The target is a cupin type-2 domain-containing protein from Micromonospora, possibly a single domain of it, with the sequence: MHRALLPFPSAAPAPFEVARWSVAPKTSNDLDVHRSREVWIIVSGSGTLTWGANQTAVLRAGDIAAFESKVPHQIHNDGPDPLLAISLYWLQEGD

The starting binder is a 63-residue miniprotein: MLLDATDVSLSENGATLEYEAENGDRYSIELLPTDDPDELVLRHTNEDTGEVVVRRKRIKDRR

Backbone model:
């Protein structure tokens, strides 16, 4: 069994806020940076994520990206279909 | 940080993911639809202790 370490709160119940968002074909969302931590769950479509200083990766449906506090992040949808995603985000003590 | 997609299940109206918290406990998060399209039920389970917390969450539409 493979498990990943996520930057979720270690002992607090369900602190998450939930957002739904999309990126239209051939567009990018806004470059975002904030104190809250955030997890993206890609529901459908695909895009090229840029995060941190110059990291890039392609995300597809089923992929998850996780961003610690103040890590810049942005995704560009090169595809023909909308990219649909859900975010979980929260403030972690010490951030 | 990118995660292996095998740790996530997607359904038509929700998602399930599992993770290990910094304290070593294993958790699962289920995002479950309701009859309100702007609401989800978040079920947060500590798989090591059996503690389950269920919250109804208003979904914010982000531009």
């Amino acid at each position: 069994m493979h498990r990943a370490l996520l930057p979720f709160p270690s002992a607090a119940p369900a602190p998450f806020e939930v957002a739904r968002w999309s990126v239209a074909p051939k567009t990018s969302n806004d470059l975002d940076v904030h104190r809250s931590r955030e997890v993206w769950i890609i529901v459908s479509g695909s895009g090229t994520l840029t995060w941190g200083a110059n990291q890039t990766a392609v995300l597809r449906a089923g992929d998850i990206a996780a961003f610690e506090s103040k890590v810049p992040h942005q995704i560009h949808n090169d595809g023909p279909d909308p990219l649909l995603a859900i975010s979980l985000y929260w403030l972690q003590e010490g951030d | 940080m990118l995660l292996d997609a095998t740790d996530v299940s997607l359904s038509e109206n929700g998602a399930t993911l599992e993770y290990e918290a910094e304290n070593g406990d294993r958790y699962s998060i289920e995002l479950l639809p309701t009859d309100d399209p702007d609401e989800l039920v978040l079920r947060h389970t500590n798989e090591d202790t059996g503690e389950v917390v269920v919250r109804r969450k208003r979904i914010k539409d982000r531009r």

The site combines a largely hydrophobic set of target strands, including Ile41, Ile64 and Leu88, with a proline-rich loop near the target's N-terminus and the charged residues Arg20 and Glu38. None of the binders has been made or tested, and all structures and binding effects are computed. Each round is compared with the parent, the best design up to that point.

## Round 1: position 7

Against the target, the aspartate 7 to serine form is predicted to perform on a par with the parent. Asp7, in the binder's first strand, has no stable partner, and serine only grazes target His2. Neither side chain appears to contribute much, and the parent stays.

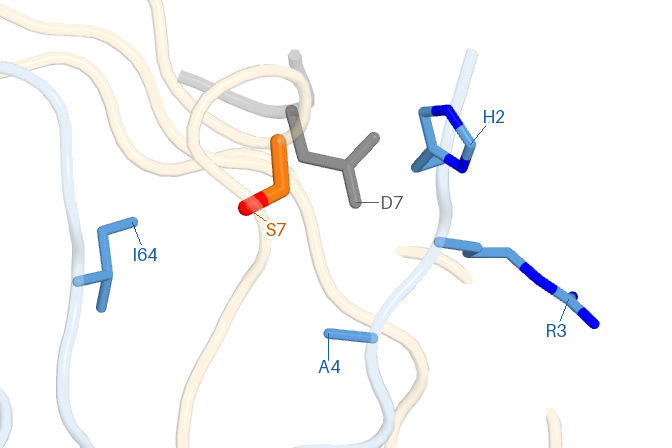
Aspartate 7 to serine near target His2, Arg3, Ala4 and Ile64, with the old side chain in gray, the new in orange and target residues in blue. These views use one predicted model apiece and draw its polar contacts as dashes; a bond that most other predictions lack is treated as absent in the text.

## Round 2: positions 10, 38, 60 and 62

Once leucine 10 to methionine, aspartate 38 to threonine, lysine 60 to tyrosine and arginine 62 to tryptophan are made, the predicted interaction is undermined. In the parent, Leu10 rests on target Val43 and Ala61, Lys60 pairs its backbone with the target's, and Asp38 and Arg62 form salt bridges to target Arg20 and Glu38, respectively. The variant cannot be placed reliably and is discarded. Removing those charges is a plausible cause, but no single replacement can be blamed.

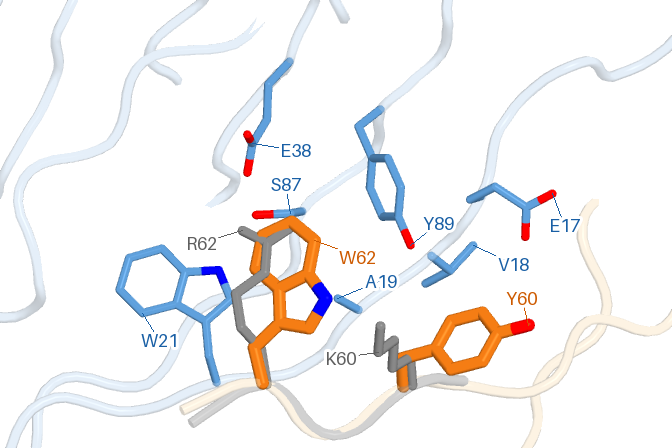
Arginine 62 to tryptophan and lysine 60 to tyrosine, with target Glu17, Val18, Trp21 and Glu38.

## Round 3: position 26

The arginine 26 to proline variant brings neither gain nor loss in predicted binding. Arg26, in the binder's third strand, lies against target Arg3, a like charge. Proline removes both the contact and the presumed repulsion, which may offset each other, while binder Met1 picks up target Ala4. The parent is retained.

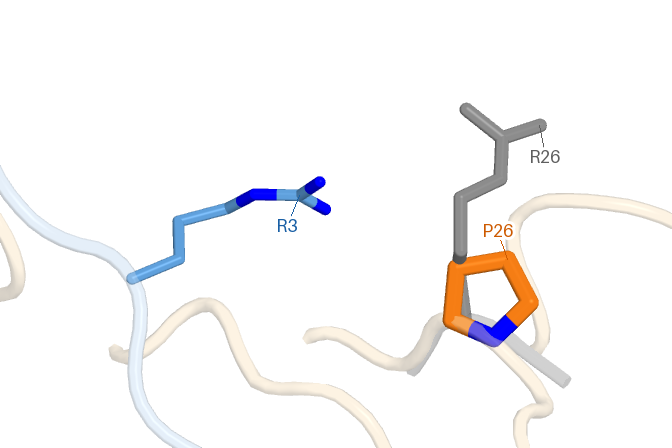
Arginine 26 to proline, with target Arg3.

## Round 4: positions 20, 22, 53 and 61

For glutamate 20 to aspartate, glutamate 22 to aspartate, valine 53 to methionine and aspartate 61 to leucine together, predicted binding is greatly weakened. The glutamates only brush the target's N-terminal loop, whereas Val53 sits on target Pro13 and Asp61 pairs with target Arg20. Leucine cannot form that salt bridge, but with several changes and no dependable model of the complex, the cause remains open. The set is dropped.

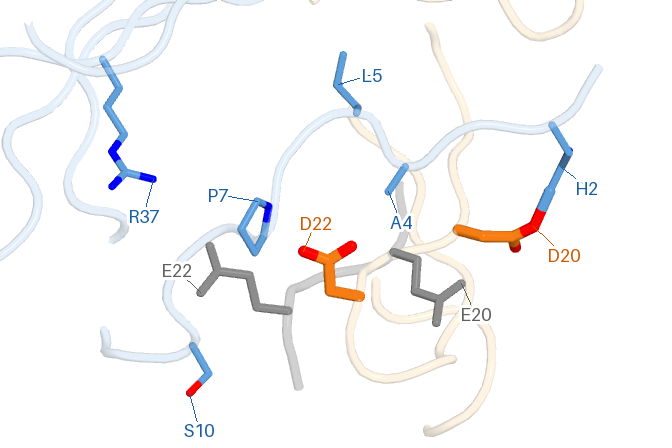
Glutamate 20 to aspartate and glutamate 22 to aspartate, with target Ala4, Leu5, Pro7 and Ser10.

## Round 5: position 62

The arginine 62 to tyrosine form is predicted to perform worse than the parent and is set aside. In the binder's C-terminal tail, tyrosine keeps arginine's packing against target Ala19 and Trp21 and its backbone hydrogen bond to target Arg20. It loses the salt bridge to target Glu38 and the hydrogen bond to target Ser87, and binder Leu2 leaves target Ala57. Bulk alone therefore seems insufficient where the target offers partners for a positively charged tip.

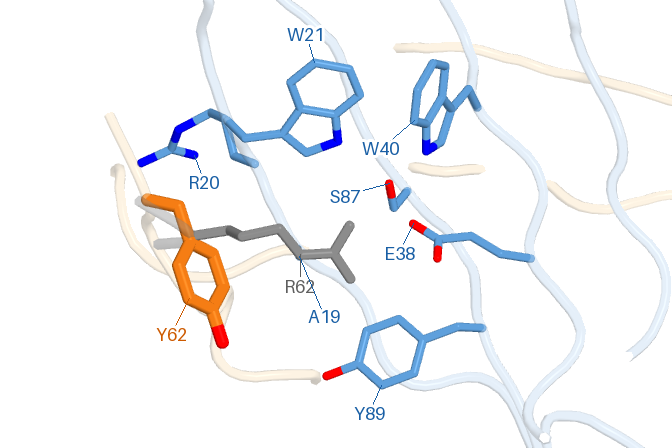
Arginine 62 to tyrosine, with target Ala19, Trp21, Glu38 and Ser87.

## Round 6: position 61

Once aspartate 61 to glutamate is made, the predicted interaction is preserved. Both acids form a salt bridge with target Arg20, suggesting that the tail can accommodate an extra methylene. The parent keeps its aspartate.

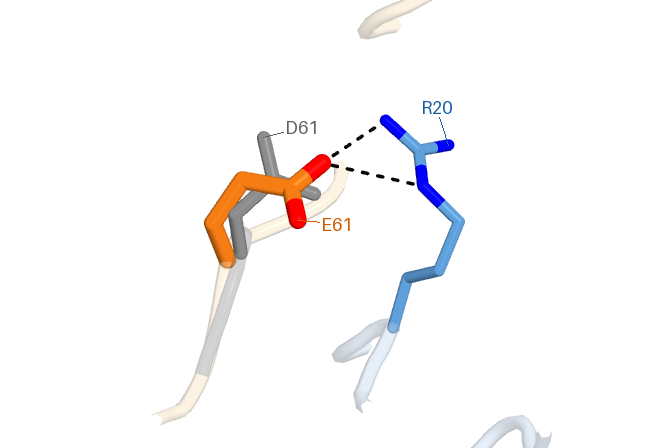
Aspartate 61 to glutamate, with target Arg20.

## Round 7: position 3

The leucine 3 to asparagine variant is predicted to bind better and becomes the parent. Leu3, in the binder's N-terminal loop, lies against target Ala4 and Leu6 and makes a backbone hydrogen bond with target Ile64. Asparagine has only glancing contact with these residues. The local contacts do not explain the gain, although a looser N-terminus might let the rest of the binder settle more favorably.

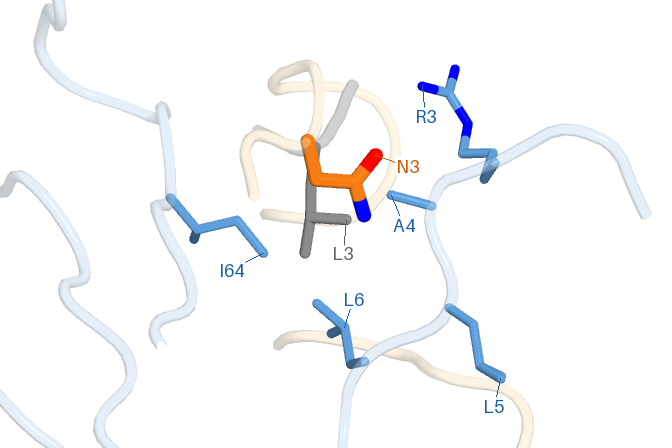
Leucine 3 to asparagine, with target Ala4, Leu6 and Ile64.

## Round 8: positions 7, 8, 10 and 18

For aspartate 7 to serine, valine 8 to alanine, leucine 10 to isoleucine and glutamate 18 to arginine together, predicted binding improves, and all are carried forward. In the first strand, Ala8 keeps valine's contact with target Ile64 but not Gly62. Ile10 stays on target Val43 and trades Ala61 and Gly62 for Ile41. Positions 7 and 18 are peripheral before and after. Binder Tyr27 also gains a hydrogen bond to the backbone of target Ala11, while binder Ile59 leaves target Val18.

The first strand may now fit the hydrophobic surface better, but credit cannot be assigned. Only Ser7 has been tried alone, with no clear effect in an earlier parent.

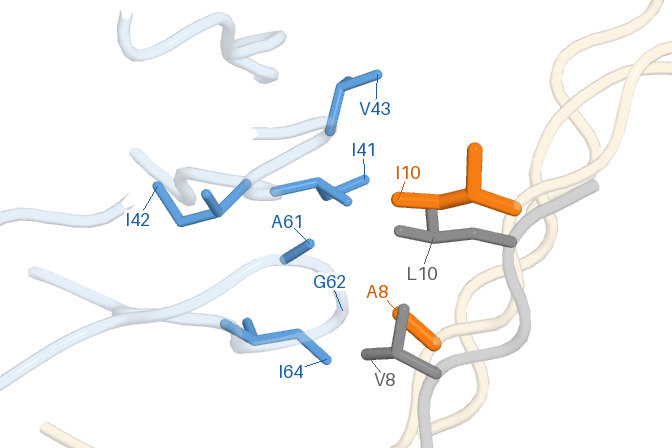
Leucine 10 to isoleucine and valine 8 to alanine, with target Ile41, Val43, Gly62 and Ile64.

## Round 9: positions 23, 31, 53 and 62

The form combining asparagine 23 to serine, leucine 31 to tyrosine, valine 53 to histidine and arginine 62 to glutamine is predicted to perform far worse and is rejected. In the parent, Asn23 skims target Ser10, Leu31 covers target Leu88, and Val53 meets target Ala12 and Ala14. No trustworthy arrangement emerges for the variant. Glutamine lacks the charge to pair with target Glu38, consistent with round 5, but the larger, more polar residues at 31 and 53 could also be responsible.

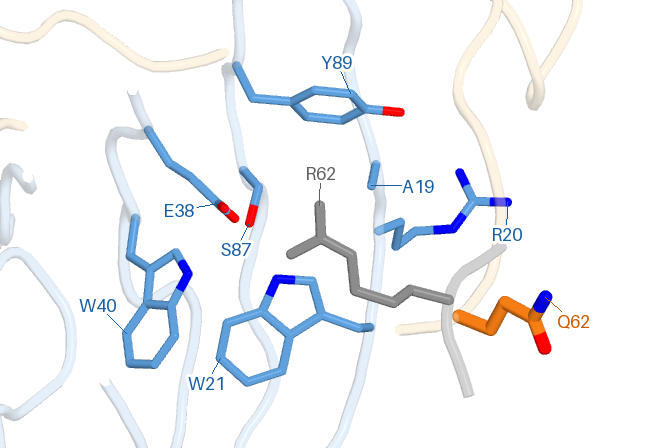
Arginine 62 to glutamine, with target Ala19, Trp21, Glu38 and Ser87.

## Round 10: position 6

Once threonine 6 to alanine is made, the predicted interaction remains about as it was. This loop threonine lightly touches target Leu6 and Ile64, and alanine retains only the latter contact. Binder Ala8 also slips off target Ile64. These contacts appear marginal in this parent, which is kept.

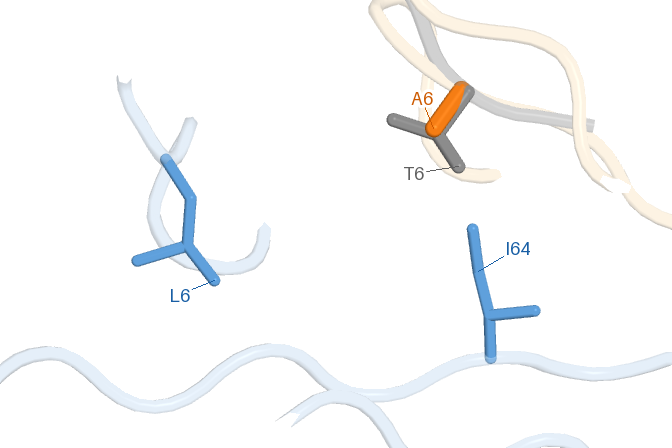
Threonine 6 to alanine, with target Leu6 and Ile64.

## Round 11: position 44

The histidine 44 to valine variant is predicted to bind worse and is dropped. His44, in the fourth strand, lies against target Ala14 and Phe16, while valine keeps Ala14 and exchanges Phe16 for Phe8. Other contacts rearrange: binder Glu22 gains target Pro7, but binder Tyr19 loses its hydrogen bond to the backbone of target Pro9. The flat imidazole ring may support this target loop better than a short, branched side chain.

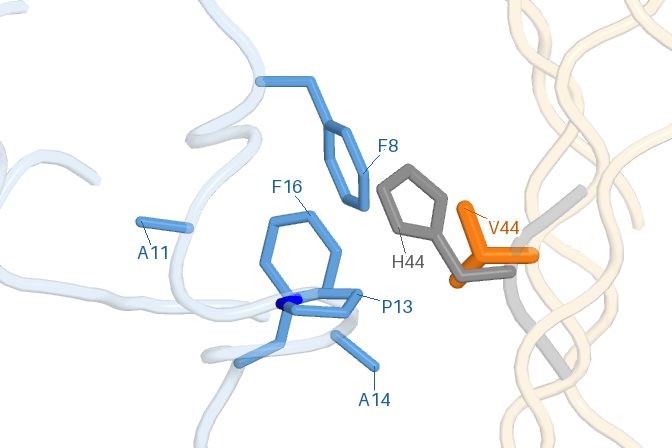
Histidine 44 to valine, with target Phe8, Ala14 and Phe16.

## Round 12: position 17

For leucine 17 to asparagine, predicted binding is greatly weakened, so leucine stays. From the second strand, Leu17 reaches target Phe8 and Ile64. Asparagine keeps Ile64 but gives up Phe8 and hydrogen-bonds to the backbone of target Gly62. The binder shifts, pulling its Ala8 off target Ile64 and its Ile10 off target Ile41. A polar amide seems poorly suited to this hydrophobic patch, despite the new bond and new contacts elsewhere.

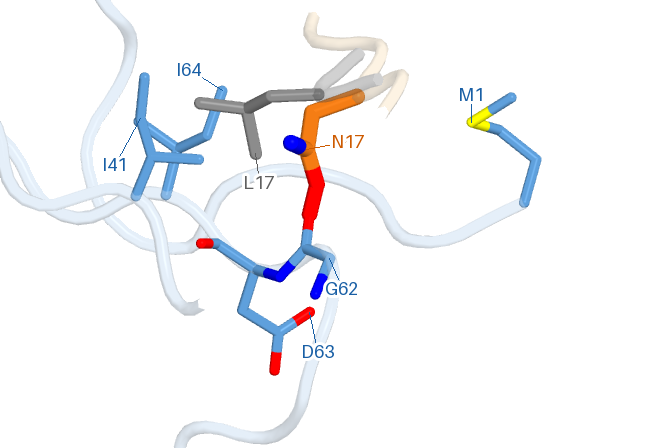
Leucine 17 to asparagine, with the old binder laid onto the new pose beside target Ile41, Gly62 and Ile64.

## Round 13: position 44

The histidine 44 to lysine form is predicted to perform worse than the parent and is not kept. Lysine hydrogen-bonds to the backbone of target Pro9 but abandons target Ala14 and Phe16. Among wider changes, binder Tyr27 loses its bond to target Ala11 and binder Ile29 leaves target Leu88. Valine and lysine both forfeit Phe16, supporting the inference that histidine's shape suits this spot.

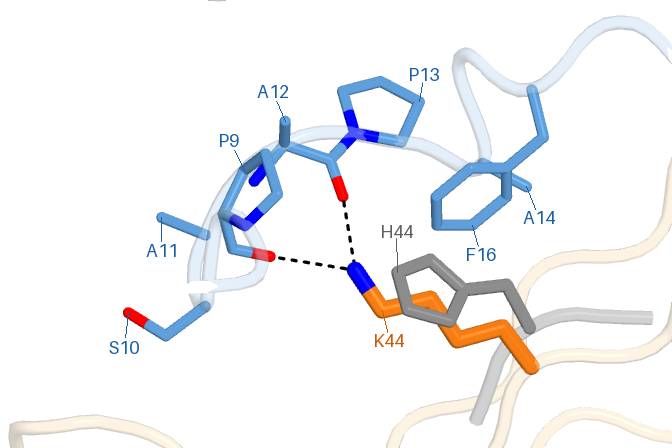
Histidine 44 to lysine, with target Pro9, Ala14 and Phe16.

## Round 14: position 27

Once tyrosine 27 to arginine is made, the predicted interaction is strengthened, and this variant becomes the parent. Tyr27, in the third strand, both packs against target Ser10 and Ala11 and hydrogen-bonds to their backbone. Arginine keeps the bonds without the packing, and its flexible chain and guanidinium group may serve exposed carbonyls better.

The hydrophobic contacts also reorganize, which could contribute. Binder Thr6 gains target Phe8, Ala8 moves from target Ile64 to Ile41, and Leu17 moves from target Phe8 and Ile64 to Val39.

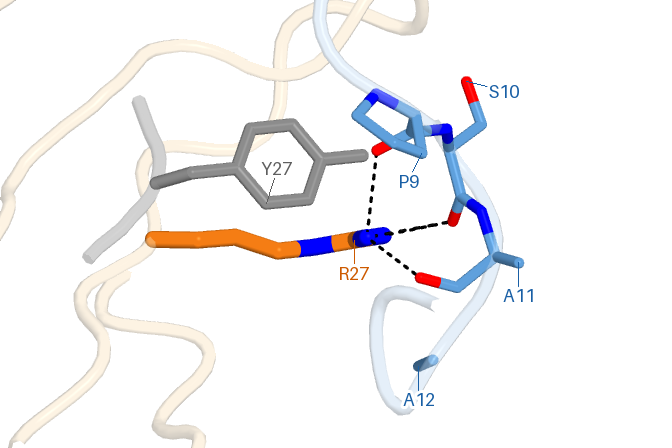
Tyrosine 27 to arginine, with target Pro9, Ser10, Ala11 and Ala12.

## Round 15: position 3

The asparagine 3 to isoleucine variant is predicted to bind far worse and is discarded. Asn3 rests on target Leu5, whereas isoleucine engages target Leu6, Ile64 and Ala66 and restores the backbone bond to Ile64 seen with leucine. Meanwhile, binder Thr6 loses target Phe8 and Ile64, and Ala8 returns from target Ile41 to Ile64. Together with round 7, this suggests that a hydrophobic residue here anchors the N-terminus in an arrangement less favorable to the whole interface.

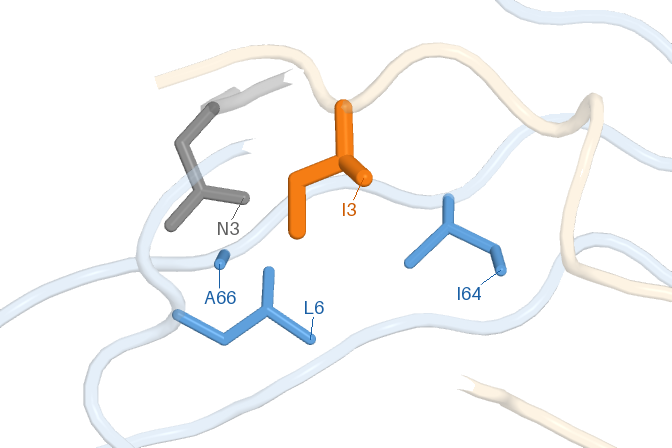
Asparagine 3 to isoleucine, with the old binder laid onto the new pose beside target Leu6, Ile64 and Ala66.

## Round 16: position 21

For alanine 21 to leucine, predicted binding falls sharply, and alanine is retained. Ala21, in the second strand, sits just within reach of target Phe8, Pro9 and Ser10. Leucine presses on Ser10, and the contacts gained by binder Thr6, Ala8 and Leu17 in round 14 disappear, although binder Lys57 gains target Phe16 and Val18. The larger side chain probably crowds the target loop.

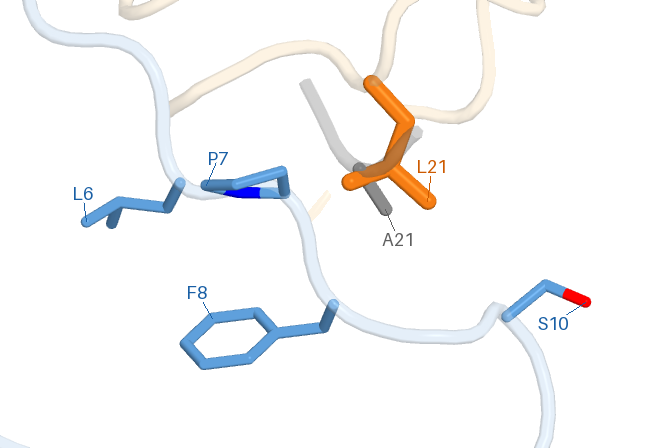
Alanine 21 to leucine, with the old binder laid onto the new pose beside target Pro7, Phe8 and Ser10.

## Round 17: position 23

The asparagine 23 to aspartate form is predicted to perform about as well as the parent, which stays. The similarly shaped acid still lies against target Ser10 but lacks the hydrogen bond made by this loop residue's backbone. Binder Arg27 also loses its bond to target Ala11, and His44 leaves target Pro13. These particular contacts appear dispensable.

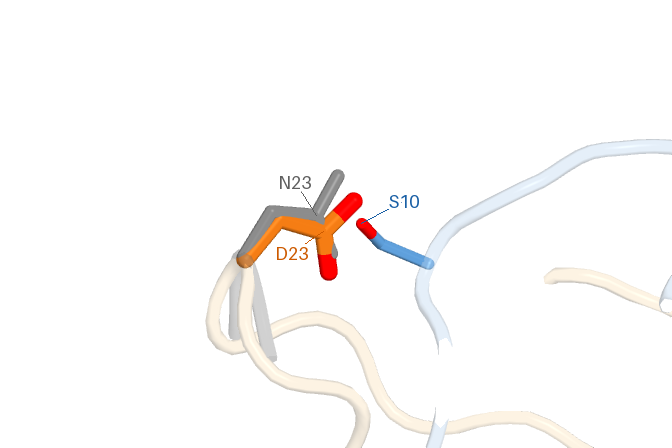
Asparagine 23 to aspartate, with target Ser10.

## Round 18: position 2

Once leucine 2 to arginine is made, the predicted interaction is severely undermined, and the replacement is rejected. Leu2 covers target Ile64, while arginine finds no lasting partner, and binder Leu17 loses target Leu88. A charged side chain is presumably a poor substitute on this nonpolar surface.

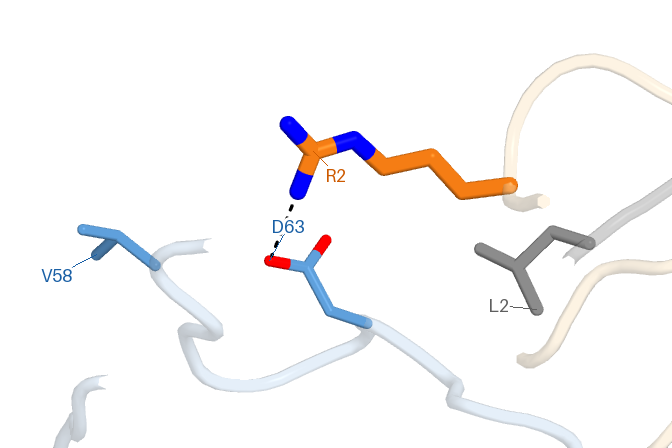
Leucine 2 to arginine, with the old binder laid onto the new pose beside target Val58 and Asp63.

## The resulting design

The best design is that of round 14, carrying Asn3, Ser7, Ala8, Ile10, Arg18 and Arg27. It is predicted to bind far better than the starting binder, with a confidently modelled interface. Its sequence is: MLNDATSASISENGATLRYEAENGDRRSIELLPTDDPDELVLRHTNEDTGEVVVRRKRIKDRR

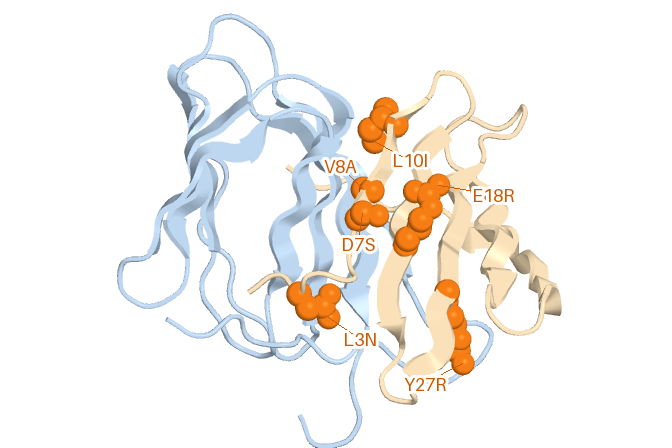
The final complex, with the target in pale blue, the binder in pale orange and side chains that differ from the start as orange spheres.

On the target's hydrophobic strands, the predictions favor aliphatic binder residues, most clearly Leu2 against target Ile64 and Leu17 against target Val39 and Leu88. Binder Ala8, Ile10 and Leu31 extend this surface, though none is varied alone. Along the target's N-terminal loop, they favor a small residue at binder position 21, histidine at 44, and arginine at 27 to hydrogen-bond with the backbone. At the charged edge, they favor binder Arg62 reaching target Glu38 and Ser87, while either acid at binder position 61 can join Asp38 in pairing with target Arg20.

The changes to avoid, by these predictions, are polar or charged residues at binder positions 2 and 17, added bulk at 21, valine or lysine at 44, and loss of the charge at 62. Position 3 is better left as asparagine than as leucine or isoleucine, even though those make more local contact.